Engineer: A glutamate on a helix of lactoylglutathione lyase, from Pseudomonadota, meets two light-chain tyrosines of our starting antibody Fv.

The target is: MNTEITSSNTPHAILYTMVRVKDLDRSLRFYCDALGMQEMRRETFADAKFTLVFVGYANSSALIELTYNWGDNSYSHGTGYGHIALEVQNIQQVCNHLSEFGIKIVRAPGPMKMAPDETAEREIIAFIEDPDGYKIELIQAP

The starting design is: VH: QVQLVQSGAEVKKPGSSVKVSCKASGGSFSDNPIHWVRQAPGQGLEWIGRIMPLFDTLNYNQKFKGRATITADKSTSTAYMELSSLRSEDTAVYYCARIVSTRIYARYYWGQGTLVTVSS VL: QIQLTQSPSSLSASVGDRVTITCSASSSIINVYWYQQKPGKAPKAWIYYTNNLESGVPSRFSGSGSGTDYTLTISSLQPEDFATYYCQQIENFDLTFGGGTKVEIK

The predicted pose of the binder on its target:
Amino acid sequence: MNTEITSSNTPHAILYTMVRVKDLDRSLRFYCDALGMQEMRRETFADAKFTLVFVGYANSSALIELTYNWGDNSYSHGTGYGHIALEVQNIQQVCNHLSEFGIKIVRAPGPMKMAPDETAEREIIAFIEDPDGYKIELIQAP
Amino acid sequence: QVQLVQSGAEVKKPGSSVKVSCKASGGSFSDNPIHWVRQAPGQGLEWIGRIMPLFDTLNYNQKFKGRATITADKSTSTAYMELSSLRSEDTAVYYCARIVSTRIYARYYWGQGTLVTVSS
Amino acid sequence: QIQLTQSPSSLSASVGDRVTITCSASSSIINVYWYQQKPGKAPKAWIYYTNNLESGVPSRFSGSGSGTDYTLTISSLQPEDFATYYCQQIENFDLTFGGGTKVEIK
């Protein structure tokens, strides 16, 4: 009997993933203008000297939190950070569009080197890099 | 509207360098990439490279890697392309081109061109 | 790097003729852009994303293609269409241009 686990005893959603950014307007050019996200929420904490901006797609509840600490900061991503994945309809067309914005494409569109088994179709992927060096995987929709 | 104005024609000796400027007006300078393209007499267009000032990205055609240097000065809204170790085959008109992009459009705006002549 | 090969390199045609210019890519691409250039002038954007006319481009121009093979067509050549036409692509960081097709009046 699992009714309490599905309704009350466990979390039920991932709300957002947070990344720290050095320049908020630069990140918004990348996430909103180039990648087509919308700014969903903005919170300014003047006493603590930081600003949070939440971006995402209108038909998705998943957001990215852009955390801007005021001033001149630098960040390391460590060895354990991976990437965020975004779904695209036509990966080559998207990557050509992103190249027009001057976005760094670190892995060109193409099939994955591996598949889950020998008969499975390989996902068509690319990797781009945001202005702060965070890798983003693009995955073509089936 | 968007305009790109380039520096004047130059005559250079082989082995020297040239630095061509491209001043942009209209729209935000930093938010859009600037490309450099050249055209030798009687020949087609050849891409040299690009800079995206806001993202600090640079890309070069492999043919020009090591000889071409593209920079931008945000305070003057000016991009520069420097080509070193000039040869006679570098004689060309050098163009800057700015791509002004939105989520659904890209518009290309070209400078008037700068003739660089390399002769002994 | 992807290479674009245009053909023919030049052609002579009469006013009213149908003109077709081809652009072949060394490997599959998604879109090409077309430029018109008149002597002594900078290239002018003409067709974007394979088949979309830039503002002010006459409807006698059209673009088509997919994969490795793309075309620009002028359905009825006019005196003002005498120019050199270039194809261009922007895939995987690089702009590359075709060698150009010069269209002359016969």

Analyst: The structures and the effects of mutations all come from computation, with no experiment behind them. Numbering is sequential along each chain, making that glutamate target E100.

Engineer: The first round is light-chain I90→R. The isoleucine rests against target S99 and E100. What happens?

Analyst: It scores below the start, which stays the running best. No reliable pose emerges, but arginine may be too long and polar here, despite the nearby glutamate.

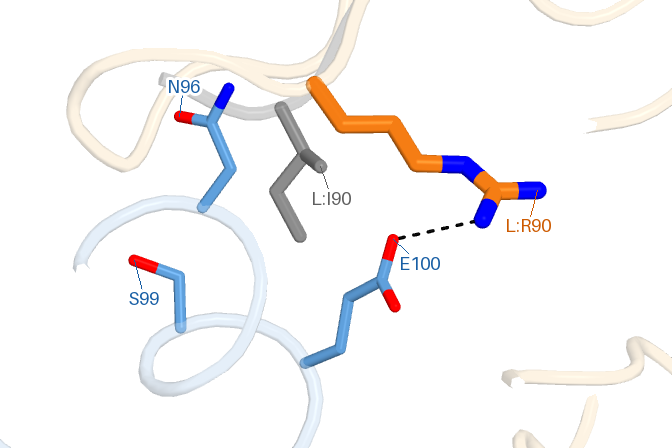
Light-chain I90→R near target N96, S99 and E100, with the old side chain gray, the new one orange and the target residues blue. Dashes in these pictures mark polar contacts in a single prediction; the text counts only contacts that most of the models share.

Engineer: And heavy-chain R103→K? The arginine lies against target G36 and hydrogen-bonds to its backbone, while its own backbone bonds to H97.

Analyst: The two score about level, so arginine stays. Lysine only grazes that patch, suggesting those bonds add little here.

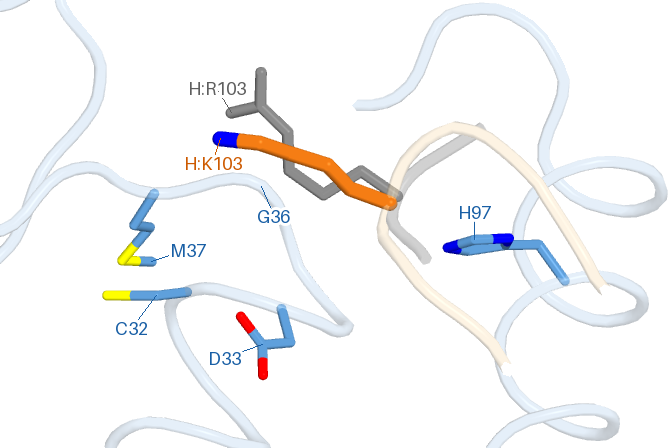
Heavy-chain R103→K beside target C32, D33, G36, M37 and H97.

Engineer: Heavy-chain L54 packs against target R26 and R29. What does L54→Q do?

Analyst: It brings a predicted loss, with no dependable pose. Leucine probably suits the arginines' hydrocarbon stems better than a polar amide does.

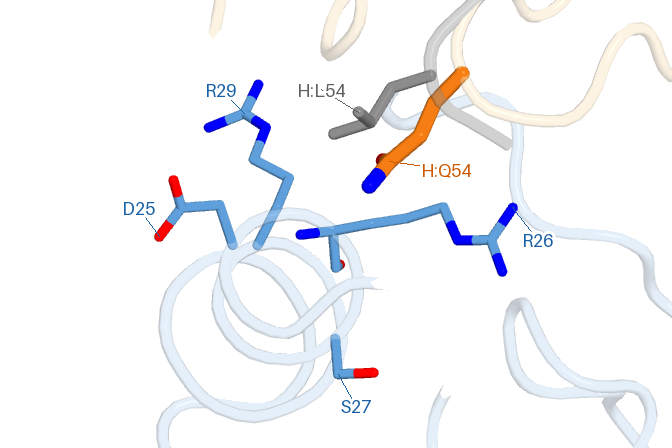
Heavy-chain L54→Q, laid onto the earlier pose near target R26 and R29.

Engineer: Next is heavy-chain F55→R/Y108→F. F55 touches target R26, R29, F30, I103 and P131, while Y108 has no steady contact.

Analyst: The pair scores below the start and cannot be placed with confidence. A positive charge beside two target arginines is a plausible cause, though neither mutation is isolated.

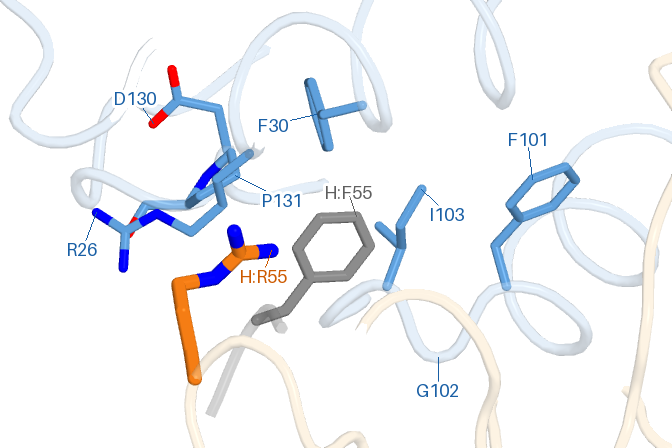
Heavy-chain F55→R, overlaid on the earlier pose among target R26, F30, I103 and P131.

Engineer: What about heavy-chain F55→L with light-chain I90→V, trimming the side chains on that patch and on target S99 and E100?

Analyst: The modelled interface deteriorates, and the pose is uncertain. Smaller hydrophobic residues may fill these spaces poorly, but either could be responsible.

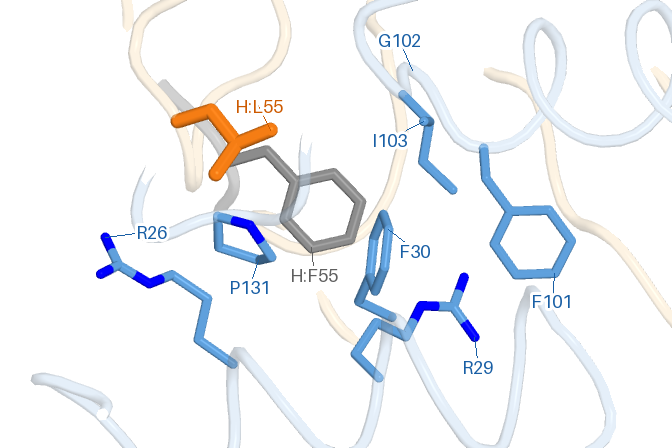
Heavy-chain F55→L, placed on the earlier pose near target R29, F30, I103 and P131.

Engineer: Light-chain F93 leans on target I105. How does F93→N fare?

Analyst: It gives a large predicted gain and becomes the running best. Asparagine hydrogen-bonds to the backbone of target I103 and I105, and to S99 through both side chain and backbone. Two heavy-chain backbone bonds disappear, but pairing a small amide with exposed target backbone apparently outweighs that.

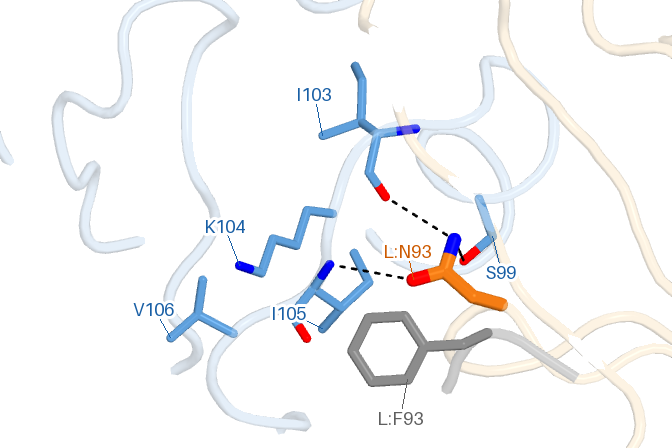
Light-chain F93→N beside target S99, I103 and I105.

Engineer: Heavy-chain D56 only brushes target R26. What comes of D56→Y?

Analyst: That scores below the running best. Tyrosine brushes R26 just as lightly, so the contacts don't explain the drop.

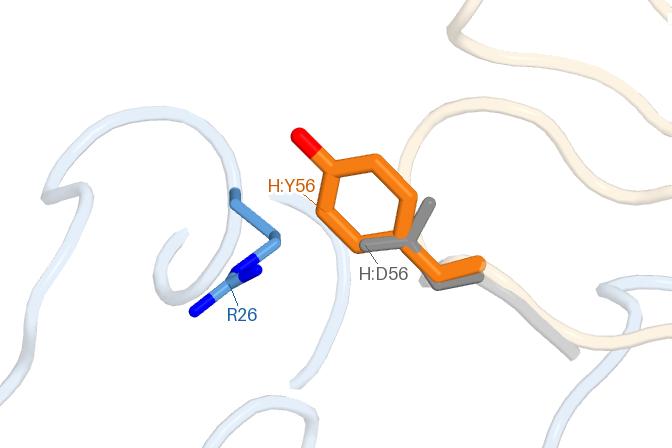
Heavy-chain D56→Y near target R26.

Engineer: And heavy-chain D56→S, at the same marginal contact?

Analyst: The prediction is essentially unchanged, and aspartate stays. Serine makes no steady target contact, so the negative charge seems dispensable.

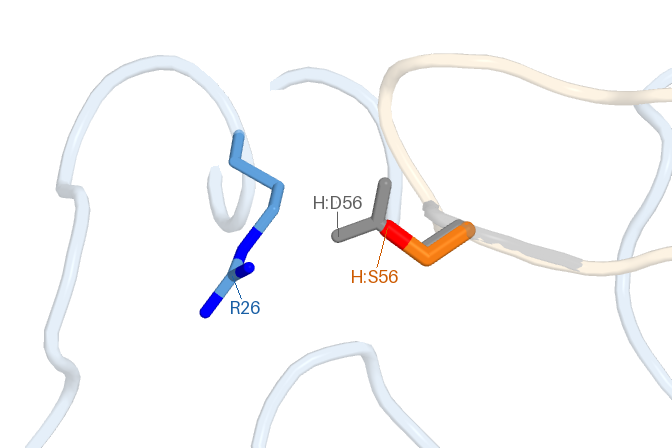
Heavy-chain D56→S near target R26.

Engineer: This round combines heavy-chain M52→N with light-chain N93→D. The methionine touches target G102, and N93 bonds to S99, I103 and I105.

Analyst: The predicted loss is large. Heavy-chain N52 bonds to the backbone of target F101, but light-chain D93 keeps only its backbone bond to S99. Aspartate's side chain cannot donate hydrogen bonds, which may explain this, although the heavy-chain mutation could contribute.

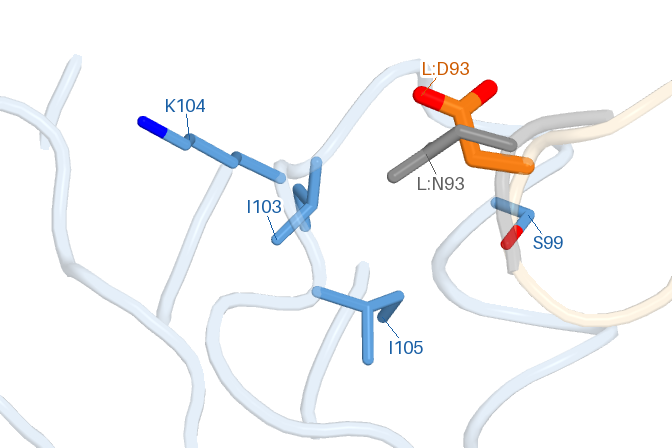
Light-chain N93→D beside target S99, I103 and I105.

Engineer: What about heavy-chain S101→P/I104→S? S101 bonds to the backbone of target E100 and touches F101, while I104 has no stable contact.

Analyst: The modelled interface improves, and both mutations carry forward. Proline packs against target E100 and F101, with a backbone bond to R29, and the new serine grazes H97. Contacts shift elsewhere too, with light-chain N93 trading its side-chain bond to target S99 for packing. Proline may steady the heavy-chain loop, but the credit belongs to the pair.

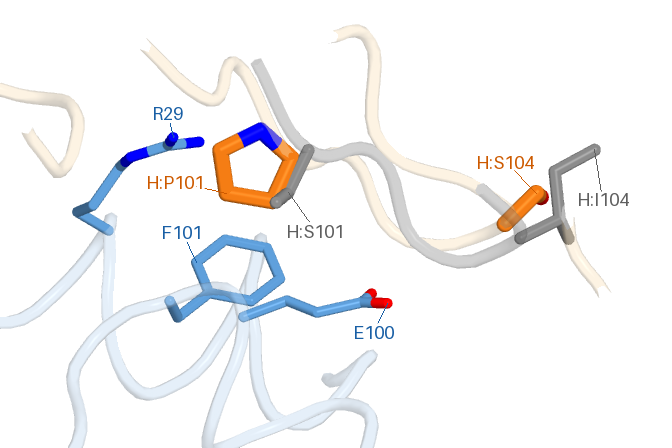
Heavy-chain S101→P/I104→S with target R29, E100 and F101.

Engineer: Next is light-chain E91→A/N92→Y. E91 rests on target Q92, and the backbone of N92 bonds to target S99.

Analyst: It scores below the running best. Tyrosine keeps that bond and reaches target C95, I105, A108 and P109, while alanine hardly touches anything. Neighbouring light-chain I90 and N93 lose backbone bonds, so the added packing may come at the cost of the loop's fit.

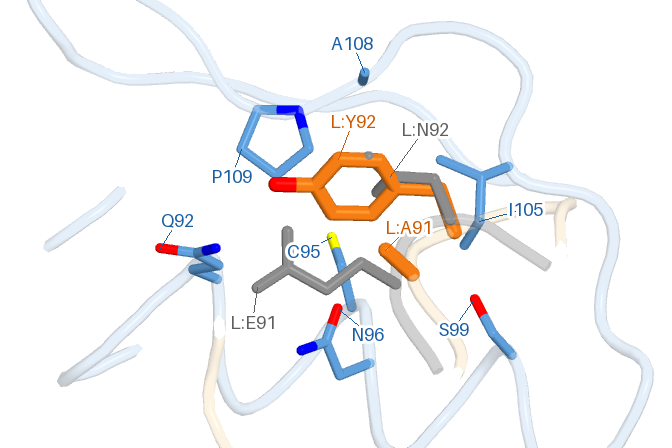
Light-chain E91→A/N92→Y with target Q92, C95, S99, I105, A108 and P109.

Engineer: Light-chain Y49 packs against target E100 and hydrogen-bonds to it. What follows from Y49→I?

Analyst: A predicted loss. Isoleucine holds no steady contact, probably because it lacks tyrosine's reach and hydroxyl.

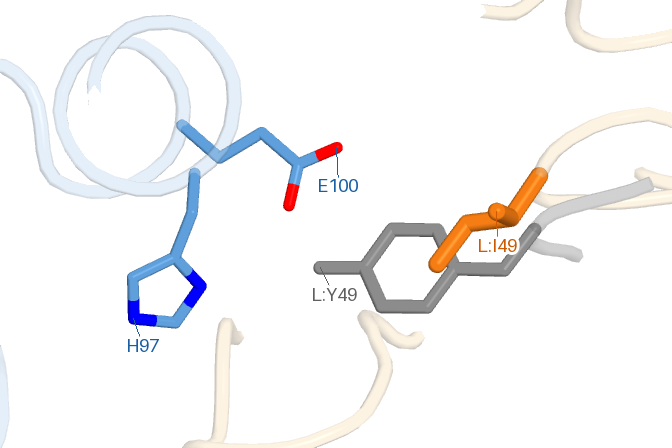
Light-chain Y49→I near target H97 and E100.

Engineer: Heavy-chain P33 sits against target F101. How does P33→L compare?

Analyst: The modelled interface deteriorates sharply. Leucine touches target E100 and G102 instead, and heavy-chain N32 loses its bond to target R29. Although heavy-chain D31 gains a salt bridge to that arginine, the loop seems to need compact, rigid proline.

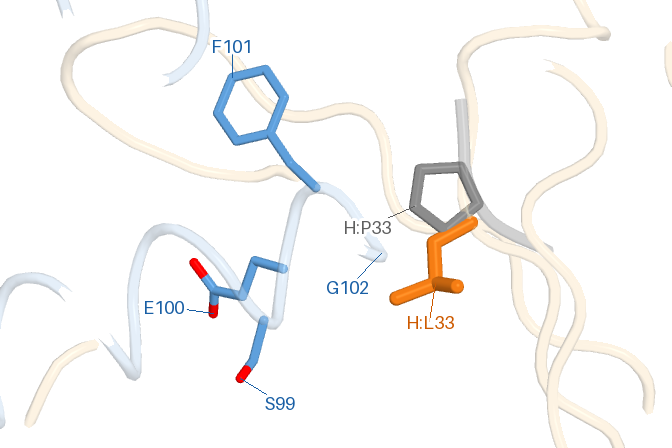
Heavy-chain P33→L beside target E100, F101 and G102.

Engineer: And light-chain N92→Q, where the backbone bonds to target S99?

Analyst: It scores below the running best. That bond survives, but light-chain I90 loses its bond to target N96, and light-chain E91 its packing on target Q92. The longer side chain may unsettle the loop.

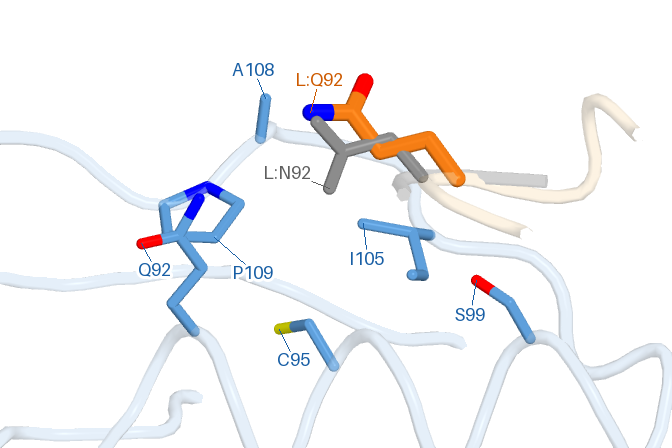
Light-chain N92→Q with target Q92, C95, S99 and I105.

Engineer: Heavy-chain I99 scarcely reaches target E100. What does I99→V do?

Analyst: It yields a predicted gain and joins the running best. Valine is just as marginal a contact, but heavy-chain A106 and Y108 now pack against E100, and light-chain Y49 bonds to target H97. Removing one carbon may let these neighbours settle closer.

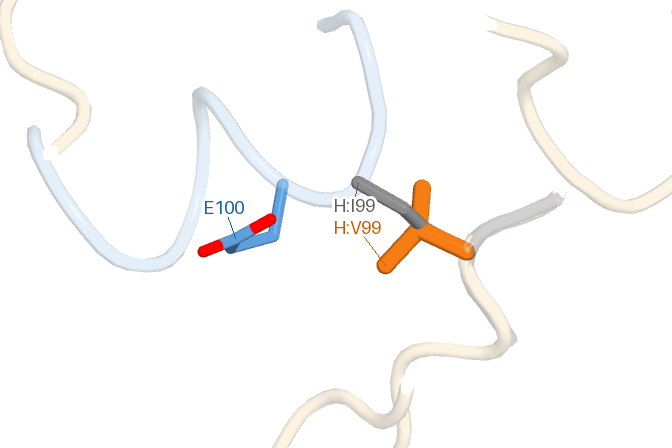
Heavy-chain I99→V near target E100.

Engineer: Heavy-chain Y108 now has both packing and a hydrogen bond with target E100. What about Y108→F alone?

Analyst: The modelled interface deteriorates, so tyrosine stays. Phenylalanine has no lasting target contact, suggesting that the hydroxyl holds the ring against the glutamate.

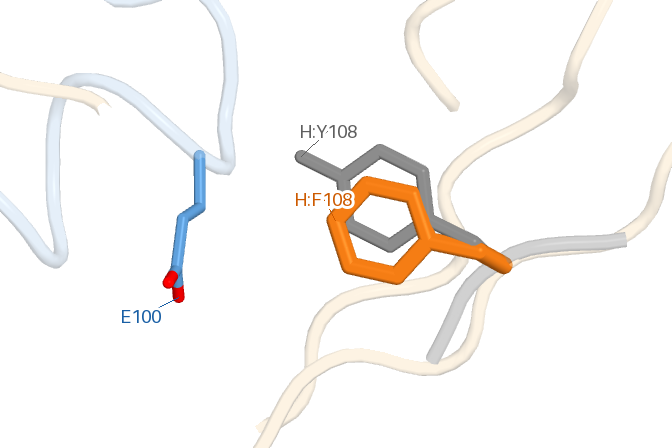
Heavy-chain Y108→F near target E100.

Engineer: Which design ranks highest overall?

Analyst: The one with light-chain F93→N and heavy-chain I99→V/S101→P/I104→S. It scores far above the start, and its interface is confidently predicted.

Its sequence is: VH: QVQLVQSGAEVKKPGSSVKVSCKASGGSFSDNPIHWVRQAPGQGLEWIGRIMPLFDTLNYNQKFKGRATITADKSTSTAYMELSSLRSEDTAVYYCARVVPTRSYARYYWGQGTLVTVSS VL: QIQLTQSPSSLSASVGDRVTITCSASSSIINVYWYQQKPGKAPKAWIYYTNNLESGVPSRFSGSGSGTDYTLTISSLQPEDFATYYCQQIENNDLTFGGGTKVEIK

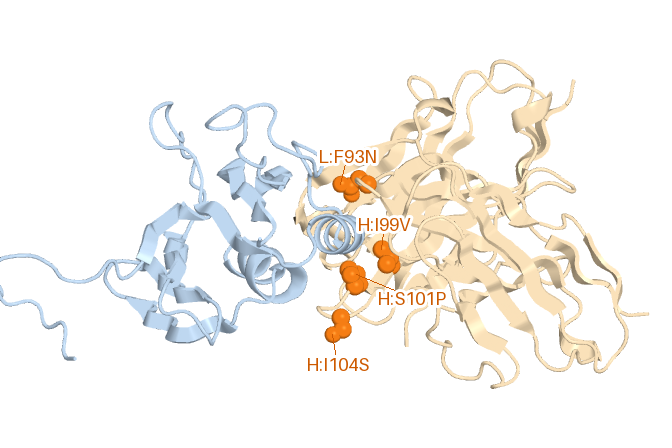
The whole final complex, with the target pale blue, the binder pale orange and side chains that differ from the start as orange spheres.

Engineer: So what does this target want from a binder?

Analyst: The predictions favor tyrosines around target E100 and H97: heavy-chain Y108 and light-chain Y33 bond to the glutamate, and light-chain Y49 to the histidine, with the smaller valine nearby at heavy-chain 99. They favor a small hydrogen-bond donor, light-chain N93, facing the target backbone at I103. Nonpolar packing comes from heavy-chain L54 and F55 around target R26 and R29, light-chain I90 on target S99 and E100, and heavy-chain P33 and P101 on target F101, with P101 assessed only alongside S104.

They disfavor arginine at light-chain 90, glutamine at heavy-chain 54, leucine at heavy-chain 33, tyrosine at heavy-chain 56, lengthening light-chain N92, and giving up light-chain Y49 or heavy-chain Y108. Replacing heavy-chain F55 or putting an acid at light-chain 93 also looks unfavorable, though that evidence comes only from paired mutations.